Designing a minibinder against a blue copper domain

A lone arginine, standing on a loop, is the only positively charged residue in this binding site. The rest includes strands and loops bearing leucines, asparagines, serines and acidic side chains. The target is a blue (type 1) copper domain-containing protein from Actinomycetota, possibly just one domain of it, and the binder has 79 residues.

Target: MSVAMVAVLLLAACAPDPDDSARATRSTELPGPTATVAPAAQPSGSHPANGISASVLSLDNNFLPQVLTIAAGTEVLFENNGRNDHDVTPVGDLERATWGVAPAAFAPTGTYSHVFTQPGRYEYFCTIHGTATAGMIGTIVVTEP

Starting binder: QQVERILREFEAVEKSGKSKKEIKKVLEKNKDFFLKHEKLRYLYEYFMNVDEDDYYFDPDDTLFELLRQLRKIKAKEAA

Modelled complex:
Amino acid sequence: MSVAMVAVLLLAACAPDPDDSARATRSTELPGPTATVAPAAQPSGSHPANGISASVLSLDNNFLPQVLTIAAGTEVLFENNGRNDHDVTPVGDLERATWGVAPAAFAPTGTYSHVFTQPGRYEYFCTIHGTATAGMIGTIVVTEP
Amino acid sequence: QQVERILREFEAVEKSGKSKKEIKKVLEKNKDFFLKHEKLRYLYEYFMNVDEDDYYFDPDDTLFELLRQLRKIKAKEAA
């Protein structure tokens, strides 16, 4: 009388494809086209570009909207629509190495874009017209797709 | 067309003096139009909620951007 314990082997034959397409959030929609259901699970915490863009307007003393909420993979286009030079400076040393634009590259009519691939809260400011906590500040809130 | 009418209203405000009160009147009159477009909605919500005495608020800055955005929409519709 032998009761064999069957080890359930999760075989790589049904493994997720190496396709890096993000699984689209079915219930969440950003400005622009409807999110599409993506194949295969994504690597932890990283979501490739989703083809959606959102804008931040840089006026002479503020970023509009001051708080922007997007799904991971969304491109944010920062436009300098004012009459003064600005910058987009992330709060934190590690973040400053990852994204942002210096004043020399963000004169009036200038643009800067970044694809936010990781969910999180990304605070930034203009060093000319604010500090990390006051004045010309902004926040990008990146959610799971 | 609706965008051309609204543009003419703001251009008249620009010529007569750029008071916050006059800009606000045109925004309120055309609320539904502004709420339909992402960038126009941002400008509408900012202008309607900003403290009139805020040191960093400049009505000319907002009007300049409103005119720019409306002219872009008009040009796109004409193409």

All structures here are computed, as is the direction of every change in binding, and no measurement has confirmed them. Each design is compared with the parent, the best design up to that point. Swaps always refer to binder residues, and the starting binder meets the target through helix 3, helix 4 and the loop between them.

Design 1. Y46E replaces a helix 3 tyrosine that hydrogen-bonds to target N62 and rests against target L64. Predicted binding is about unchanged, and the parent stays. Glutamate keeps both contacts while the binder shifts: its L43 moves from target L57 to L64, and its D60 pairs with target R83. The ring appears dispensable in this setting.

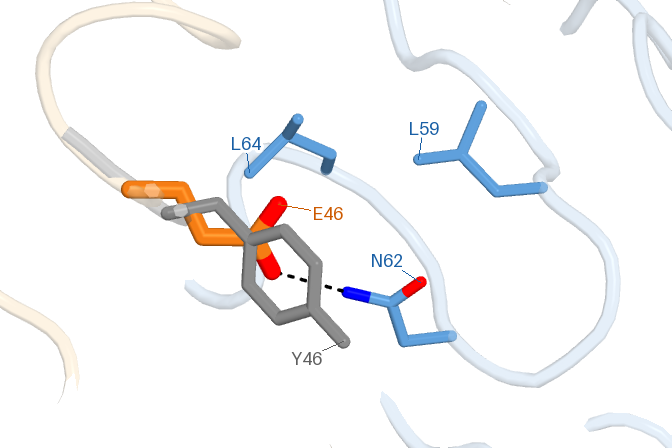
Y46E is shown beside target L59, N62 and L64, with the old side chain gray, the new one orange and target residues blue. Dashes in these pictures mark polar contacts in a single prediction; some don't hold up in repeat predictions, and the text doesn't count them.

Design 2. E38V removes a helix 3 glutamate that hydrogen-bonds to the backbone of target S55. The swap is predicted to weaken binding, and the binder has no reliable placement. Valine's side chain cannot make that bond, which may help fix the helix against the strand.

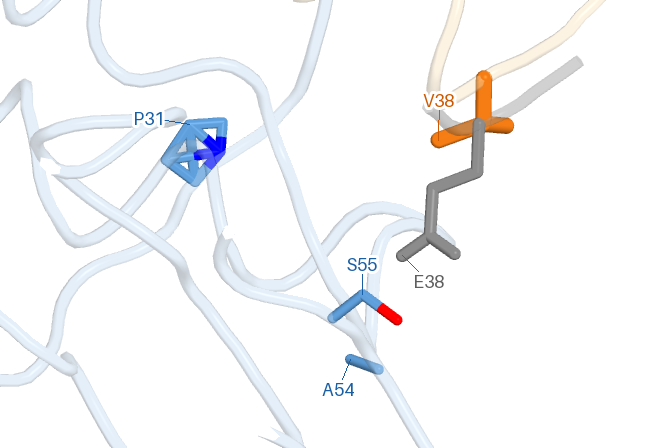
E38V is shown with target P31, A54 and S55.

Design 3. Y42K/V50L/D54G changes a helix 3 tyrosine lying against target S55 and P65, plus two loop residues without steady target contacts. The combination is expected to hurt, and the docking becomes uncertain. Lysine may suit this uncharged patch poorly, though the loop swaps could also be responsible.

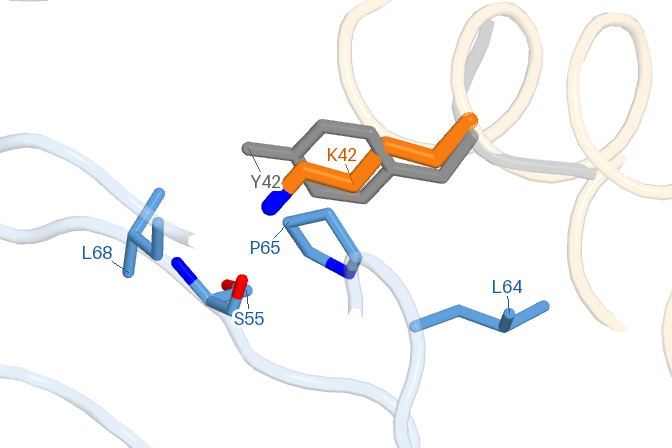
Y42K, laid onto the parent's pose, is shown with target S55, L64, P65 and L68.

Design 4. In K39L/Y42K/Y56L, the original K39 on helix 3 lies along target S55 and L57 and forms a salt bridge with E79. Binder Y42 touches target S55 and P65, and loop residue Y56 touches target N61. The result is computed to be unfavorable, with no dependable pose. A charge pair and two rings go together, so blame cannot be assigned.

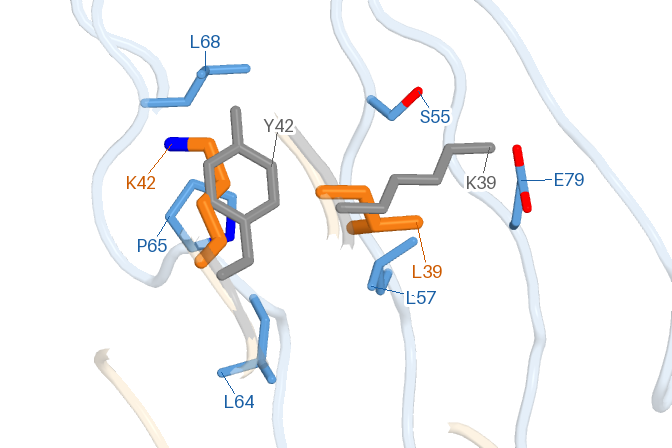
Y42K and K39L, overlaid on the parent's pose, appear with target S55, L57, L64, P65, L68 and E79.

Design 5. E38A/K39E/D61R alters the residues bonded to target S55 and E79, along with a helix 4 aspartate close to the like-charged target D60. These swaps are predicted to destabilize the complex, and no clear arrangement emerges. Any relief near target D60 may be outweighed by losing the S55 bond and facing E79 with another acid.

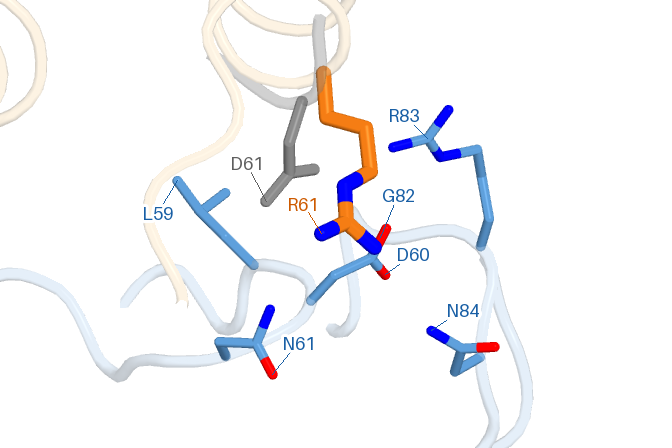
D61R, placed on the parent's pose, appears with target L59, D60, N61, G82, R83 and N84.

Design 6. D61Y changes only that aspartate next to target D60. It is expected to make little difference, so the parent remains. Tyrosine lies against target L59, G82 and R83 and hydrogen-bonds to the backbones of N81 and G82. However, binder D58 now approaches target D60, so the repulsion may simply have moved.

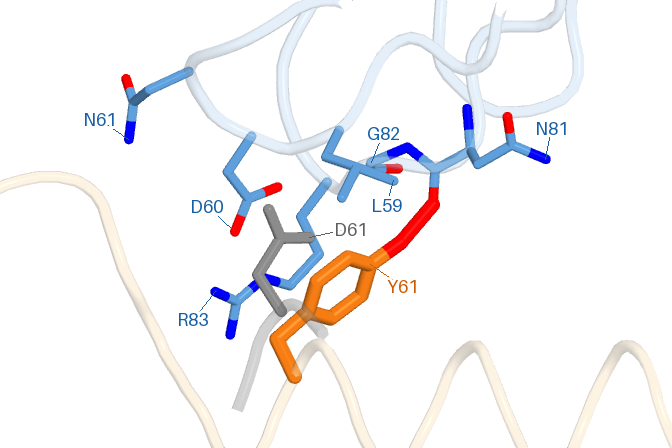
D61Y is shown among target L59, D60, N61, N81, G82 and R83.

Design 7. E38Y/Y46I/E65Y replaces the glutamate bonded to target S55, the tyrosine at target N62 and L64, and a helix 4 glutamate that touches target L59 and hydrogen-bonds to N81. Together they are predicted to weaken binding, and the pose is unresolved. Losing E38 is a plausible cause, given design 2, but the other swaps cannot be judged separately.

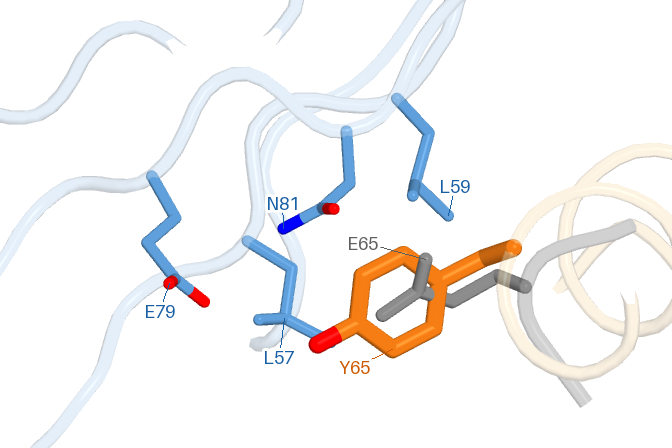
E65Y is shown with target L57, L59, E79 and N81.

Design 8. E38L puts leucine in place of the glutamate that reaches the target S55 backbone. This is computed to be unfavorable, again without a trustworthy pose. Leucine is longer than valine but equally unable to hydrogen-bond, suggesting that nonpolar bulk is no substitute.

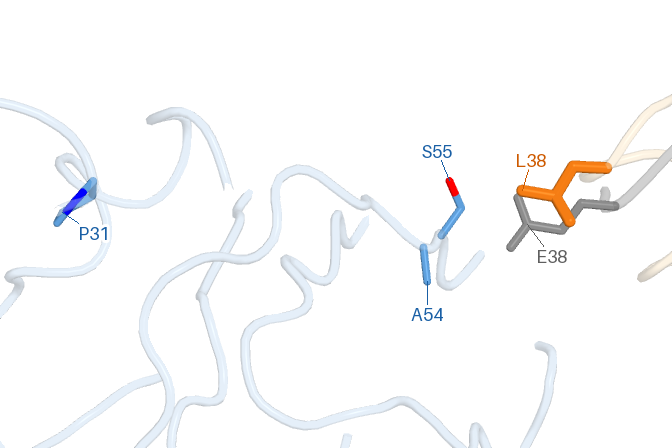
E38L is shown near target P31, A54 and S55.

Design 9. Y42K/F64Q/E65R changes the tyrosine at target S55 and P65, a helix 4 phenylalanine that grazes target N81, and the glutamate at target L59 and N81. The set is expected to hurt, and the binder finds no settled position. Every design containing Y42K has lost ground, which casts suspicion on that lysine, although it is never tested alone.

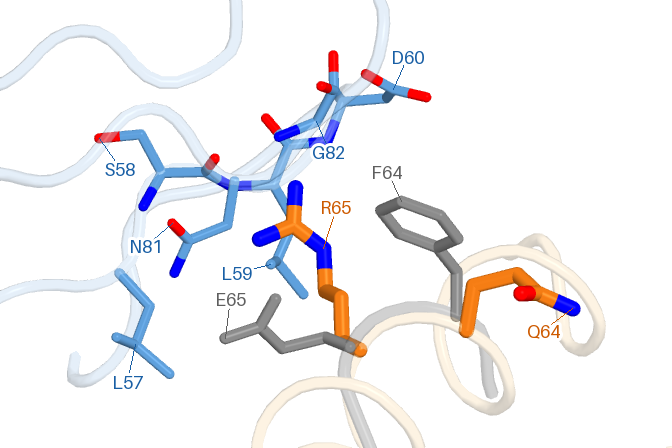
E65R and F64Q, laid onto the parent's pose, appear with target L57, S58, L59, D60, N81 and G82.

Design 10. K39M replaces the lysine that runs along target S55 and L57 to pair with E79. The swap is predicted to destabilize the complex, leaving its geometry uncertain. Methionine offers similar length without charge, so the salt bridge is probably what matters, consistent with designs 4 and 5.

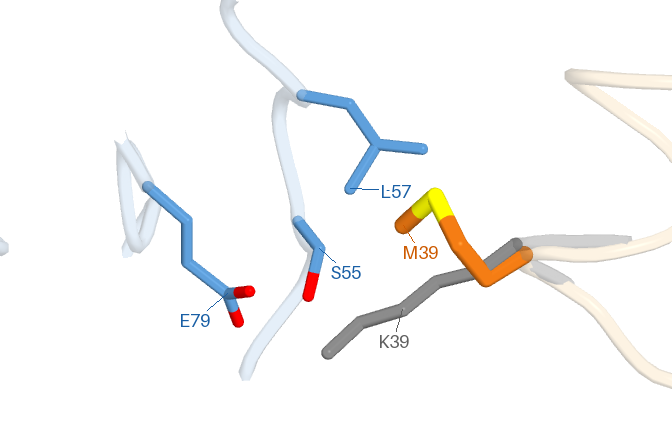
K39M, overlaid on the parent's pose, appears with target S55, L57 and E79.

Design 11. F57I changes a loop phenylalanine that has no steady contact with the target. It is predicted to strengthen binding, and this design becomes the parent. The binder shifts, I57 settles against target D60, and binder Y46 and T62 both hydrogen-bond to that aspartate. The smaller, branched side chain may let the loop fit more closely.

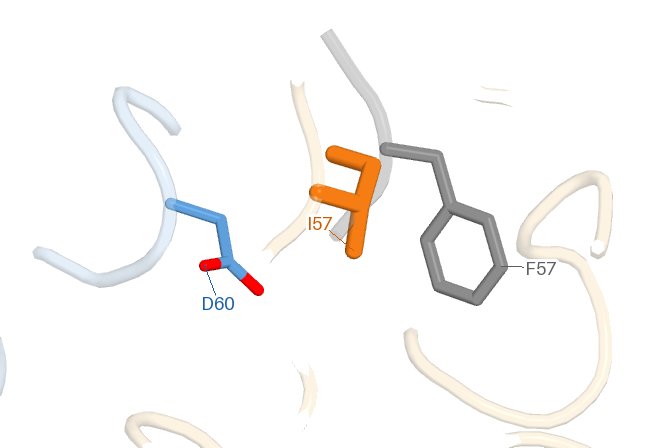
F57I is shown beside target D60.

Design 12. E38N substitutes asparagine for the glutamate bonded to the target S55 backbone. The swap is expected to hurt greatly, and no convincing pose remains. Asparagine can hydrogen-bond, but it is shorter and neutral. Taken with valine and leucine, it suggests that the position needs glutamate's reach, its charge, or both.

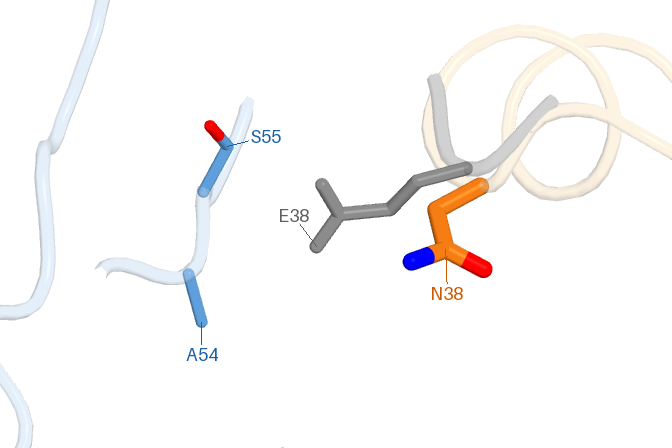
E38N, placed on the parent's pose, appears with target A54 and S55.

Design 13. Y42L replaces the tyrosine that, in the current parent, lies against target L57 and P65. The change is computed to be unfavorable. Leucine keeps those neighbors, but the binder moves: its Y46, I57 and T62 lose their contacts with target D60, and its D61 touches that residue instead. The cost seems to come from repositioning rather than from local packing.

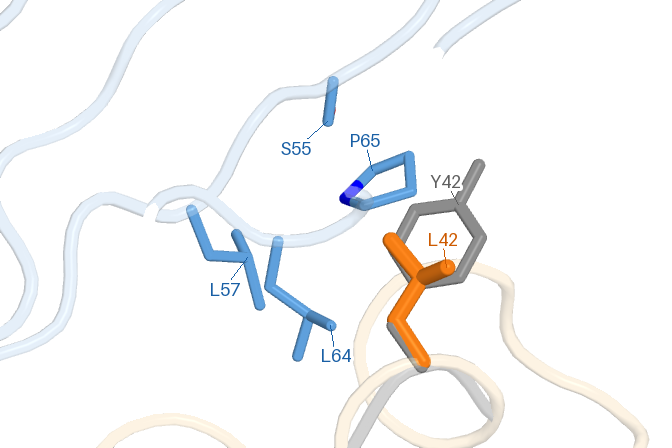
Y42L is shown with target S55, L57, L64 and P65, with the old binder laid onto the new pose.

Design 14. E65Y, now alone, replaces a glutamate that hydrogen-bonds to target N81 but sits near the like-charged E79. It is predicted to strengthen binding greatly and gives the new parent. The ring covers target L59 and G82 and hydrogen-bonds to the D60 backbone, while the residue's own backbone bonds to N81. As the pose shifts, binder E38 and Y42 gain hydrogen bonds to target S55. Binder Y46 leaves target D60 and N62 for L59, and I57 also leaves D60. Removing repulsion while covering a leucine probably explains the gain, which the accompanying swaps or different parent may have hidden in design 7.

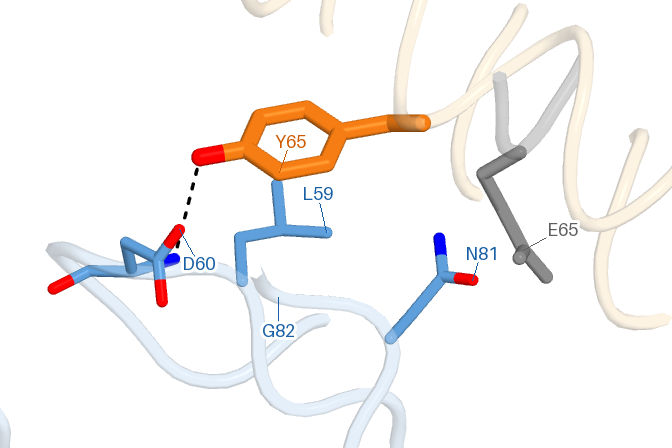
E65Y is shown with target L59, D60, N81 and G82.

Design 15. Y42I/F47Y/Y65F changes three residues. Binder Y42 bonds to the target S55 backbone and touches L64 and P65, F47 on helix 3 has no steady contact, and Y65 holds target L59, G82, D60 and N81. The combination is predicted to stabilize the complex and is carried forward. I42 now meets target S55, L57 and L64, F65 meets target L57, L59 and N81, and Y47 stays clear. In the shifted pose, binder Y55 hydrogen-bonds to target N62 and the F63 backbone, while E38 and K39 lose some packing near target S55. Better coverage of the leucines is a plausible reason, but no single swap can take the credit.

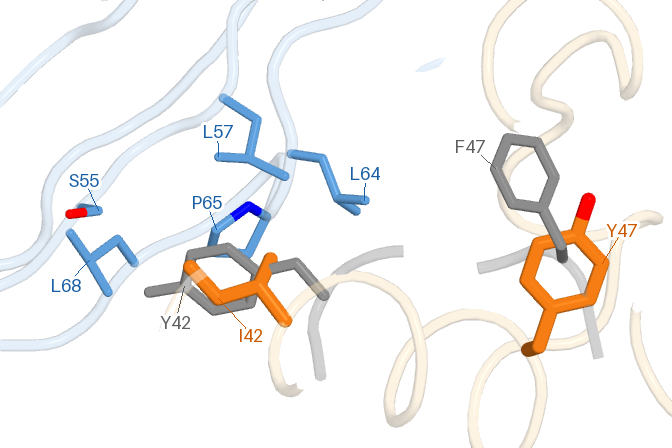
Y42I and F47Y are shown with target S55, L57, L64, P65 and L68.

Design 16. Y56E replaces a loop tyrosine whose backbone hydrogen-bonds to target N62. The swap is computed to be strongly unfavorable. Glutamate only brushes target D60 and N62, the binder shifts, and its Y55 loses hold of target N62 and F63. The ring may support the loop's shape, or another acid may be unwelcome near target D60.

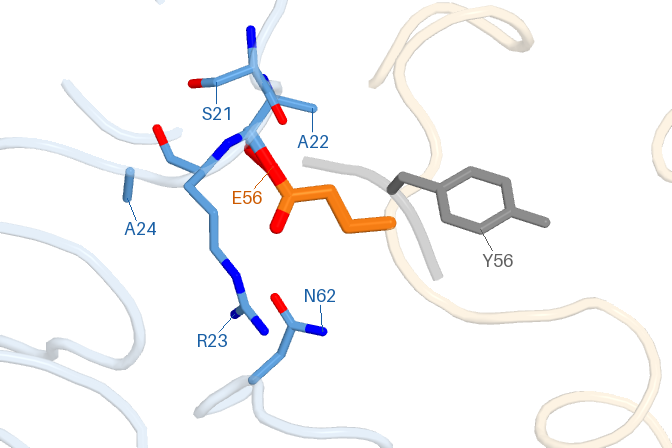
Y56E appears with target S21, A22, R23, A24 and N62, with the old binder laid onto the new pose.

Design 17. K21E/D58N/F65Y changes a helix 2 lysine without steady target contact, a loop aspartate that grazes target N62, and the phenylalanine on target L57, L59 and N81. Predicted binding stays about level, and the parent is kept. E21 and N58 make no steady contacts, while Y65 returns to target L59 and G82 and bonds to D60 and N81. Helix 3 gains packing on target S55 and P65 as binder Y55 lets go of N62 and F63. These changes may offset each other, and either ring seems acceptable at position 65.

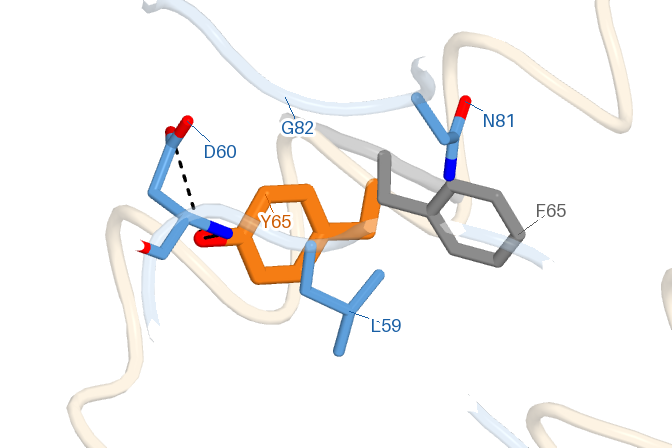
F65Y appears with target L59, D60, N81 and G82, with the old binder laid onto the new pose.

Design 15 is the best overall, carrying Y42I/F47Y/F57I/E65F relative to the start. It is predicted to bind far more strongly than the starting binder, and its interface is modelled with confidence.

Final binder: QQVERILREFEAVEKSGKSKKEIKKVLEKNKDFFLKHEKLRILYEYYMNVDEDDYYIDPDDTLFFLLRQLRKIKAKEAA

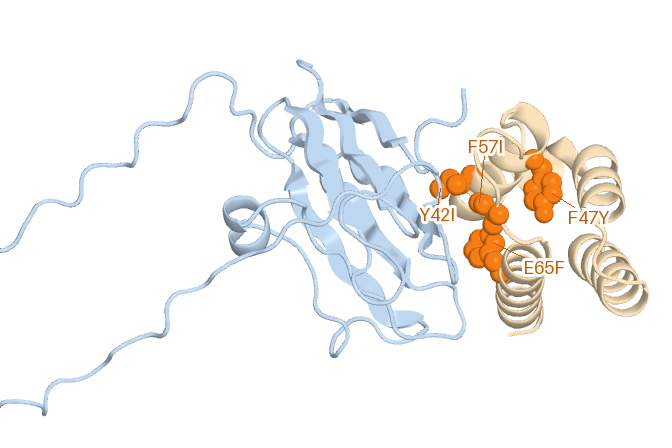
The final complex shows the target in pale blue and the binder in pale orange, with side chains that differ from the start as orange spheres.

The predictions favor a binder that covers target L57, L59 and L64 with nonpolar side chains and secures the edges with polar ones. On helix 3, they favor glutamate at 38 for target S55 and lysine at 39 for target E79. Position 42 works with tyrosine or, alongside other swaps, isoleucine, while 46 tolerates glutamate in the starting binder. In the loop, they favor tyrosine at 56 and isoleucine at 57, which finally rests on target L59, N62 and L64. On helix 4, an aromatic ring at 65 brings the largest predicted gain, and in the final model binder D60 and D61 pair with the lone arginine, target R83. The predictions argue against replacing E38 or K39, against an acid at 56 or 65, and against leucine, and possibly lysine, at 42.